The target was the sulfur carrier subunit of a bacterial molybdopterin synthase, a small protein that delivers sulfur during molybdenum cofactor synthesis. The site was a helical face and its flanking loops, and the binder was a 124-residue nanobody (VHH).

Target sequence: MKIKLLGFGIVREIFGNQSIEIDVDEGLTVSGLRGVLETKYPKMMSLKSYMIALDEEYADENQEISNLHEIAVIPPVSGG

Starting nanobody: QVQLVESGGGLVQPGGSLRLSCVASGFTFSSDTREAMGWFRQAPGKEREGLSLIDSRGRIITSYSDSVKGRFTISRDNAKNTVYLQMNSLKPEDTAVYYCVAYRAIRFRSIWYWGQGTQVTVSS

A model of the two together, with the target as the first chain:
């Protein structure tokens, strides 16, 4: 399935765009998505932490992602 | 303490193949884990490049690295706590230090463990 990720703050600079699209298998969890992101964009590792929100709510690491989710990648709080 | 030990690197001619192995200790895959193992590489003078990850369920969750797409394949043997990287149709630009990595997601962050690296040189 193809998913769209919205980047905020420094994450937009790392993506090189305000959003990216990636192809993932069905059943990918939020924790799996972190691995995909940091493999594709190694600079994400330097953030130490960042949040993933699904439909404007912070997601649990076990939560499965669908192509219907609005997915946000949010860096640590530091004023944006 | 997590230790990752790579093997299988060396000198190979263009068009050749190598199989890298990585044995993990102190890192175990759980069945529903936010854990994966995989491979990065770093060529001289370049930034490190993520190649592939395989999760605890055997799913390959790698990103789109066009440079190796269709030529490299990751696999794992859970009984041996080992991951492999099969590298086919090798090109001189594949010359790099190849690092085994292990990955664990925790809420809001990721933890990466790195091996010491094994040199792969593709030259005639």
């Amino acid at each position: 399935m193809k998913i769209k990720l919205l980047g905020f703050g420094i994450v937009r600079e790392i993506f090189g765009n305000q959003s990216i699209e990636i192809d993932v298998d069905e059943g990918l969890t939020v924790s799996g998505l972190r691995g995909v992101l940091e493999t594709k964009y190694p600079k994400m590792m330097s953030l130490k932490s960042y949040m993933i929100a699904l439909d404007e709510e912070y997601a649990d690491e076990n939560q499965e992602i669908s192509n219907l989710h609005e997915i946000a990648v949010i860096p640590p709080v530091s004023g944006g | 303490q997590v230790q990752l030990v790579e093997s299988g690197g060396g000198l190979v001619q263009p068009g050749g193949s190598l199989r890298l192995s990585c044995v993990a200790s102190g890192f175990t895959f759980s069945s529903d884990t936010r854990e994966a193992m995989g491979w990065f590489r770093q060529a001289p003078g370049k930034e490190r490049e993520g190649l592939s990850l395989i999760d605890s369920r055997g799913r390959i969750i790698t990103s789109y690295s066009d440079s190796v797409k269709g030529r490299f394949t990751i696999s794992r043997d859970n009984a041996k706590n080992t991951v492999y990287l099969q590298m086919n149709s090798l090109k001189p630009e594949d010359t790099a230090v190849y690092y085994c990595v292990a990955y664990r997601a925790i809420r809001f962050r990721s933890i990466w463990y790195w091996g010491q690296g094994t040199q792969v040189t593709v030259s005639s």

All structures and effects on binding were computed, with each outcome judged from a predicted interface rather than measured. Residues are numbered sequentially along each chain, not by an antibody scheme.

In the starting model, which was the first baseline, the binder's CDR3 lay along the target helix spanning Ser31 to Thr39. Binder Ala105 met target Ser31, binder Tyr103 covered target Arg34 and Gly35, and binder Ser110 and Trp112 hydrogen-bonded to target Glu38. CDR1 and CDR2 also reached the site, and the framework residues Phe40 and Trp114 rested against target Met45.

In step 1, the p.Arg34Ser/p.Arg107Pro variant showed essentially unchanged predicted binding. Binder Arg34, in CDR1, had leaned on target Ser31, which the shorter serine only grazed. In CDR3, position 107 skimmed target Glu61 as either arginine or proline. Neither positive charge appeared to contribute much, and the baseline was retained.

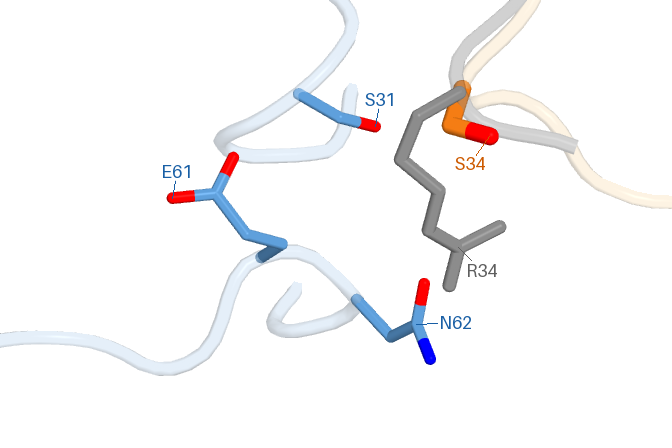
Close-up of p.Arg34Ser, with the old side chain in gray, the new one in orange, and target Ser31, Glu61 and Asn62 in blue. These views use one predicted model apiece and draw its polar contacts as dashes; the text goes by what most predictions agree on, which may be fewer bonds.

In step 2 of our computational screen, p.Leu53Glu/p.Tyr103His was predicted to weaken binding greatly. Binder Leu53 (CDR2) and Tyr103 had both covered target Gly35, with the tyrosine also hydrogen-bonding to the backbone of target Ser31 and Gly35. The variant could not be placed reliably and was dropped. A glycine leaves a shallow patch on a helix, which may suit nonpolar partners better than polar ones, but the two mutations' effects could not be separated.

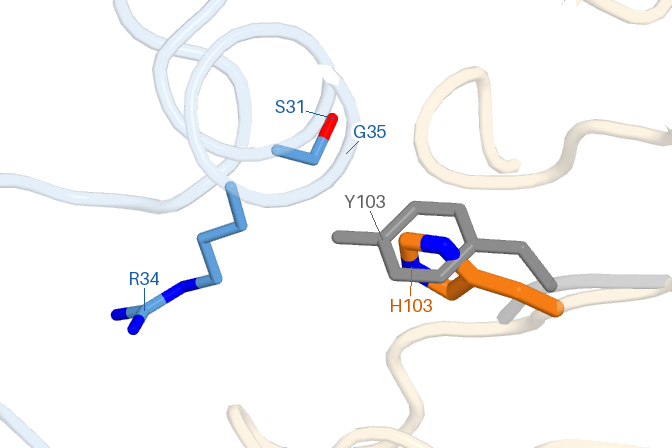
The p.Tyr103His mutation laid onto the earlier pose, with target Ser31, Arg34 and Gly35.

Relative to the baseline, p.Arg34Tyr in step 3 made the nanobody a better predicted binder. Where the arginine had contacted target Ser31, the tyrosine extended across Gly32 as well, suggesting that a flat ring suited these small helix residues. A backbone hydrogen bond between binder Phe108 and target Tyr50 disappeared without cancelling the gain. This variant became the baseline.

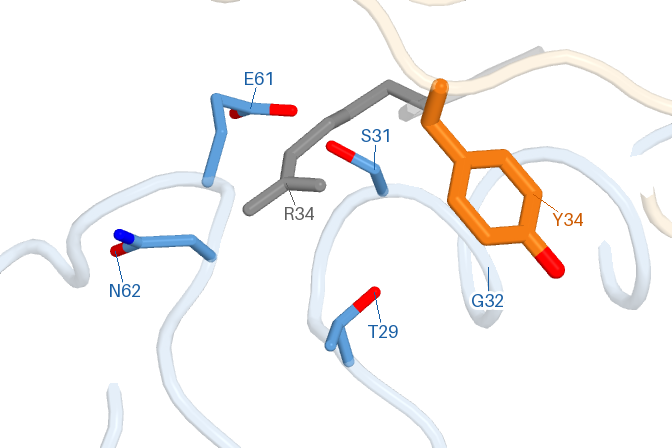
The p.Arg34Tyr mutation beside target Thr29, Ser31, Gly32, Glu61 and Asn62.

Scoring p.Tyr103Asp in step 4 suggested far poorer binding. The ring that had covered target Arg34 and Gly35 and bonded to the helix backbone gave way to a short carboxylate, and no dependable binding mode emerged. Aspartate probably offered too little nonpolar surface and was costly to strip of water here. Tyr103 stayed in the baseline.

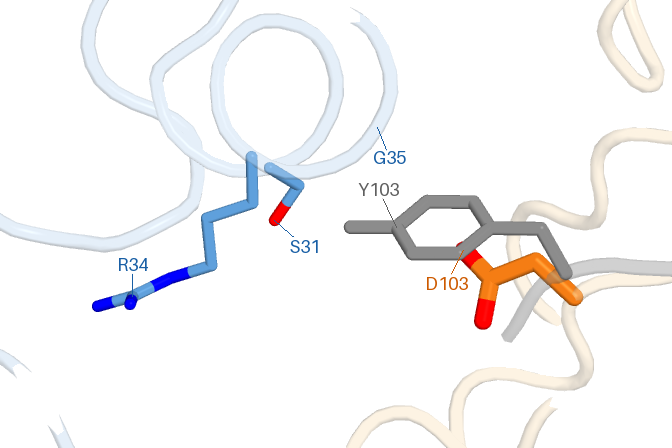
The p.Tyr103Asp mutation superimposed on the earlier pose, near target Ser31, Arg34 and Gly35.

Step 5, the p.Phe108Asp variant, brought no real gain or loss in predicted binding and was set aside. In CDR3, Phe108 had rested on target Met51 and made a backbone hydrogen bond to target Glu61. Aspartate only brushed target Arg34, Lys48, Met51 and Glu61. That so different a residue did as well implied that the ring gave little net benefit.

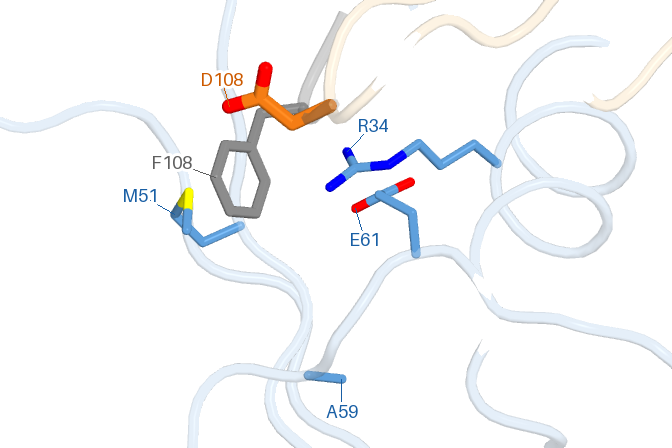
The p.Phe108Asp mutation among target Arg34, Met51, Ala59 and Glu61.

Judged against the baseline, p.Trp112Leu in step 6 conferred sharply diminished predicted binding. Binder Trp112 had hydrogen-bonded to target Glu38 while lying against both Glu38 and Met45. With leucine, the modelled complex became uncertain, and the mutation was rejected. Leucine is smaller and has no side-chain hydrogen-bond donor, so hydrophobicity alone seemed insufficient.

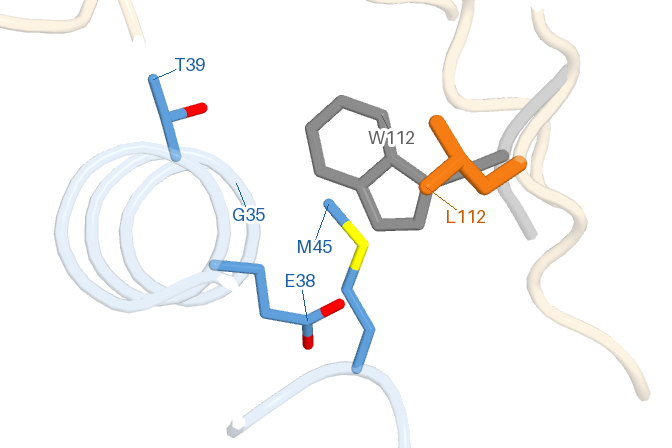
The p.Trp112Leu mutation laid onto the earlier pose, with target Gly35, Glu38, Thr39 and Met45.

In step 7, the p.Ile61Met/p.Thr62Val variant showed about the same computed binding. In CDR2, methionine at 61 kept the isoleucine's contact with target Val36 but traded target Leu28 for Gly32. Valine at 62, similar in shape to threonine, kept target Val36 and Thr39 and added Lys40. This patch seemed to accept alternative nonpolar side chains without rewarding them, and neither mutation was kept.

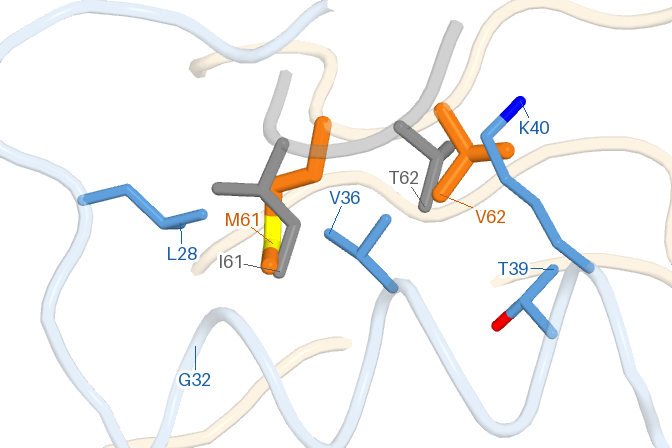
The p.Ile61Met/p.Thr62Val mutations with target Leu28, Gly32, Val36, Thr39 and Lys40.

In step 8 of the screen, p.Phe108Gly was predicted to strengthen binding. The contact with target Met51 and the backbone hydrogen bond to target Glu61 were lost, leaving only glancing contact with target Arg34 and Glu61. These contacts did not explain the gain. Since aspartate had also removed the ring without helping, glycine's backbone freedom may have let CDR3 settle more comfortably. Gly108 joined Tyr34 in the baseline.

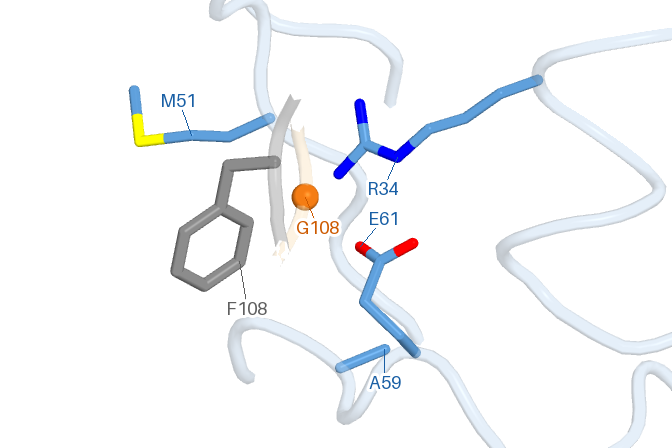
The p.Phe108Gly mutation near target Arg34, Met51, Ala59 and Glu61.

Relative to that baseline, p.Arg109Ile in step 9 gave a roughly equivalent predicted binder. This CDR3 arginine had only just reached target Lys48, and isoleucine made no persistent contact with the target. Removing a positive charge near a lysine might have eased repulsion, but the position was apparently too peripheral to matter. The arginine was retained.

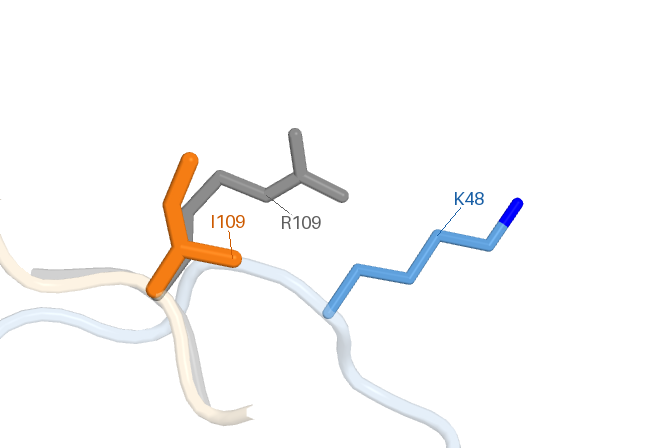
The p.Arg109Ile mutation and target Lys48.

Scoring p.Tyr34Thr in step 10 pointed to much poorer binding. Threonine stayed against target Ser31 and even formed a hydrogen bond to it, but lost the tyrosine's contact with target Gly32. Broad coverage of this end of the helix appeared to be worth more than an added polar bond, so the baseline kept Tyr34.

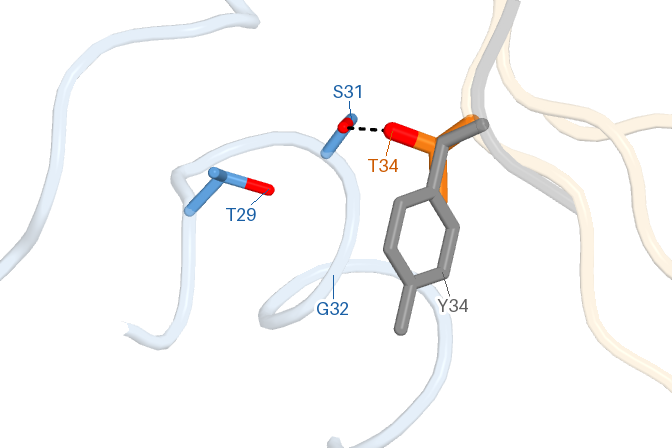
The p.Tyr34Thr mutation beside target Thr29, Ser31 and Gly32.

Step 11, the p.Tyr103Leu/p.Ala105Val variant, was a keeper, predicted to bind the target better. Leucine gave up the tyrosine's hydrogen bonds to the target backbone and its contact with target Arg34, and only grazed target Gly35. Valine sat against target Ser31, as alanine had. The contacts offered no clear reason for the improvement, and neither mutation could be credited alone, but the tyrosine's hydrogen bonds were evidently dispensable in this setting. Both mutations entered the baseline.

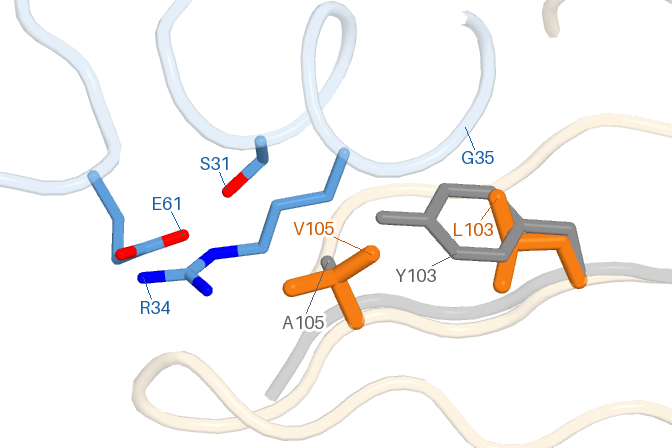
The p.Tyr103Leu/p.Ala105Val mutations with target Ser31, Arg34, Gly35 and Glu61.

Judged against the updated baseline, p.Trp112Leu in step 12 again conferred greatly reduced predicted binding and was discarded. The tryptophan had still been bonded to target Glu38 and in contact with target Met45, and leucine again left the nanobody without a convincing placement. The changes elsewhere in CDR3 had apparently not relieved its dependence on the indole.

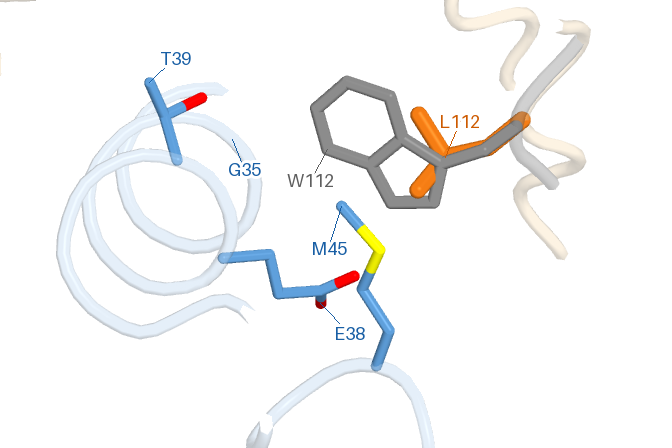
The p.Trp112Leu mutation overlaid on the preceding baseline's pose, with target Gly35, Glu38, Thr39 and Met45.

In step 13, the p.Val105Tyr variant showed far poorer modelled binding. Like valine, tyrosine contacted target Ser31, but binder Tyr34 lost its hold on target Ser31 and Gly32, and binder Ile61 came away from target Val36. The larger ring probably crowded a spot shared by CDR3 and CDR1, disturbing neighbouring contacts. The baseline kept Val105.

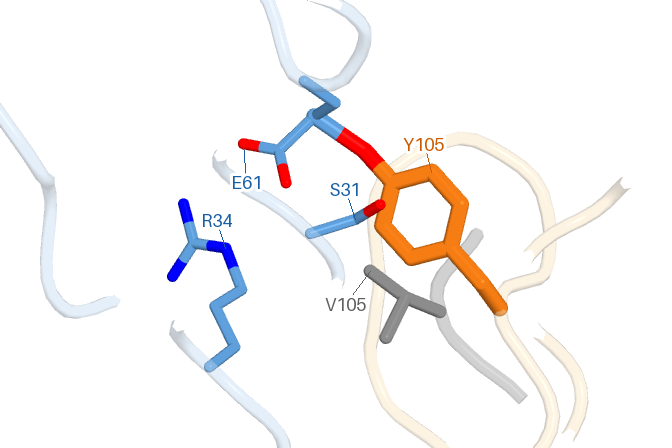
The p.Val105Tyr mutation near target Ser31, Arg34 and Glu61.

In step 14 of the screen, p.Gly108Gln/p.Trp112His was predicted to weaken binding severely. In the baseline, Gly108 by now made a backbone hydrogen bond to target Arg34; glutamine preserved it and added contact with target Arg34, Met51 and Glu61. Histidine kept the tryptophan's hydrogen bond to target Glu38 and its contact with target Met45, but no longer lay against Glu38. Elsewhere, binder Thr62 left target Val36 and Thr39, while binder Ser63 met target Lys40. The interface seemed to have shifted, through either mutation or both, and the pair was dropped.

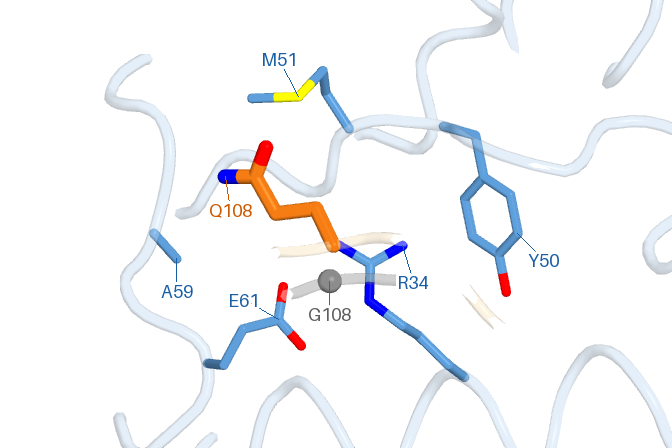
The p.Gly108Gln mutation among target Arg34, Tyr50, Met51, Ala59 and Glu61.

Relative to the baseline, p.Ile60Val/p.Leu103Met in step 15 left the nanobody a comparable predicted binder. Position 60, in CDR2, remained at the fringe of target Asp25, and methionine at 103 skimmed target Gly35 as leucine had. Binder Val105 gained contact with target Arg34, to no evident benefit. These conservative nonpolar swaps seemed tolerated but were not carried forward.

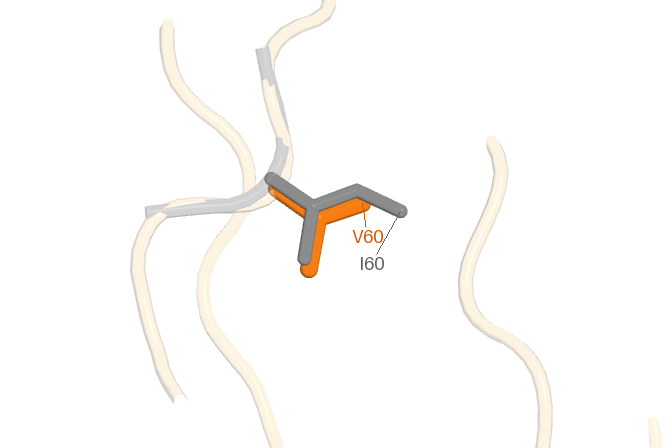
The p.Ile60Val mutation, with no target residue near enough to be drawn.

Scoring p.Trp112Lys in step 16 suggested much weaker binding. Lysine could in principle have formed a salt bridge with target Glu38, yet no trustworthy arrangement of the complex was found. A flexible, charged chain was presumably a poor substitute for a rigid ring that both bonded to Glu38 and spanned the target surface to Met45. The baseline stood.

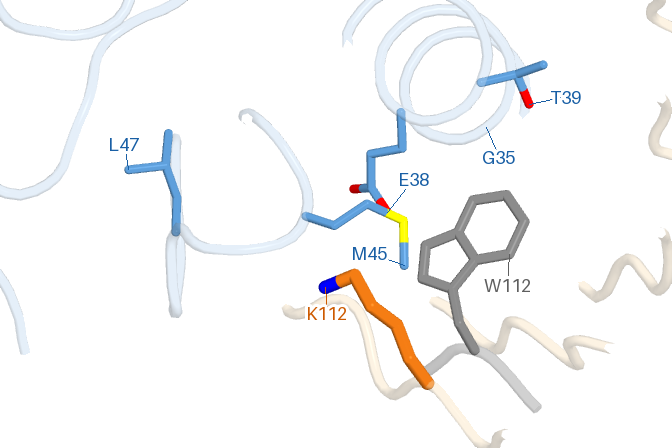
The p.Trp112Lys mutation with target Gly35, Glu38, Thr39, Met45 and Leu47.

In step 17, the p.Tyr34Ser variant showed poorer predicted binding and was not kept. Serine scarcely reached target Ser31, whereas tyrosine had covered both Ser31 and Gly32, and binder Phe40 also lost contact with target Pro42. As with threonine, a small hydroxyl-bearing side chain seemed unable to replace the ring's surface.

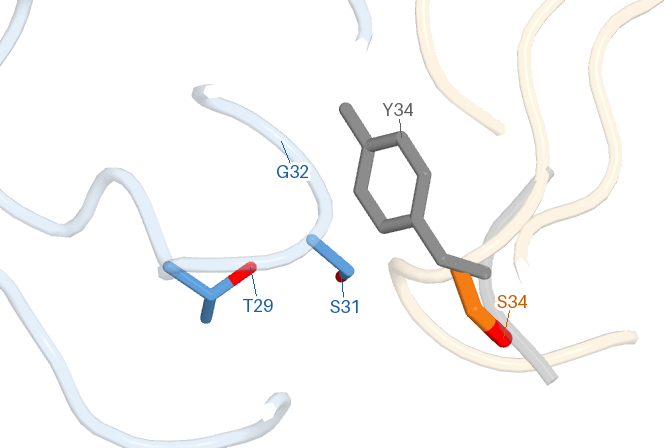
The p.Tyr34Ser mutation beside target Thr29, Ser31 and Gly32.

Step 18, the p.Gly108Ala/p.Trp112Lys variant, was one to drop, predicted to bind far worse. In the baseline, Gly108 had bonded through its backbone to target Arg34, and Trp112 had engaged target Glu38 and Met45; the variant had no well-defined position on the target. Lysine at 112 had caused a similar loss alone, so this result said little about alanine at 108.

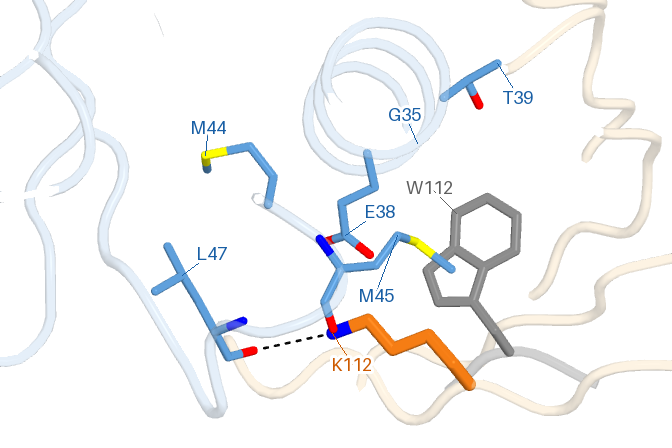
The p.Trp112Lys mutation with target Gly35, Glu38, Thr39, Met44, Met45 and Leu47.

The best design overall was the baseline set in step 11, p.Arg34Tyr/p.Tyr103Leu/p.Ala105Val/p.Phe108Gly. It was predicted to bind far better than the starting nanobody, and its interface was modelled with confidence.

Final nanobody: QVQLVESGGGLVQPGGSLRLSCVASGFTFSSDTYEAMGWFRQAPGKEREGLSLIDSRGRIITSYSDSVKGRFTISRDNAKNTVYLQMNSLKPEDTAVYYCVALRVIRGRSIWYWGQGTQVTVSS

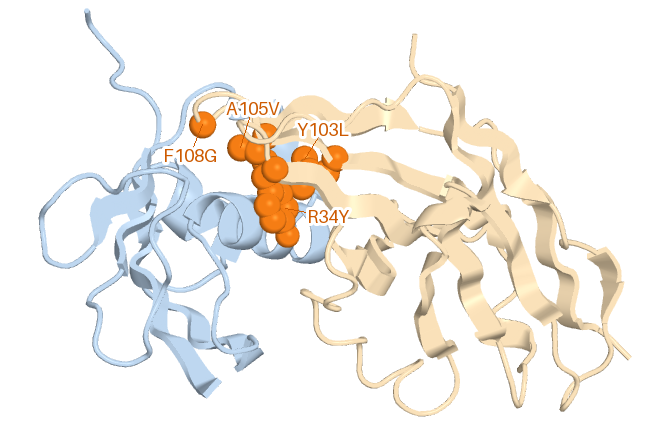
The whole final complex, with the target in pale blue, the binder in pale orange, and side chains that differ from the start as orange spheres.

Taken together, the predictions favored a binder that covered the target helix with aromatic and nonpolar side chains. The clearest preference was for tryptophan at binder position 112, hydrogen-bonded to target Glu38 and lying across Glu38 and Met45. Tyrosine was the best residue tried at binder position 34, where it covered target Ser31 and Gly32. Leucine or methionine at binder 103 worked well alongside valine at 105, and glycine was preferred at 108.

In support, binder Leu53 met target Gly35, binder Ile61 and Thr62 flanked target Val36, binder Ser110 bonded to target Glu38, and binder Phe40 and Trp114 rested on target Met45, though none of these was tested alone. Binder positions 60, 107 and 109 looked permissive. The predictions argued against replacing binder Trp112, shrinking position 34 to a small polar residue, placing aspartate at 103, or crowding 105 with a large ring. Extra hydrogen bonds or contacts were not by themselves a sign of better predicted binding.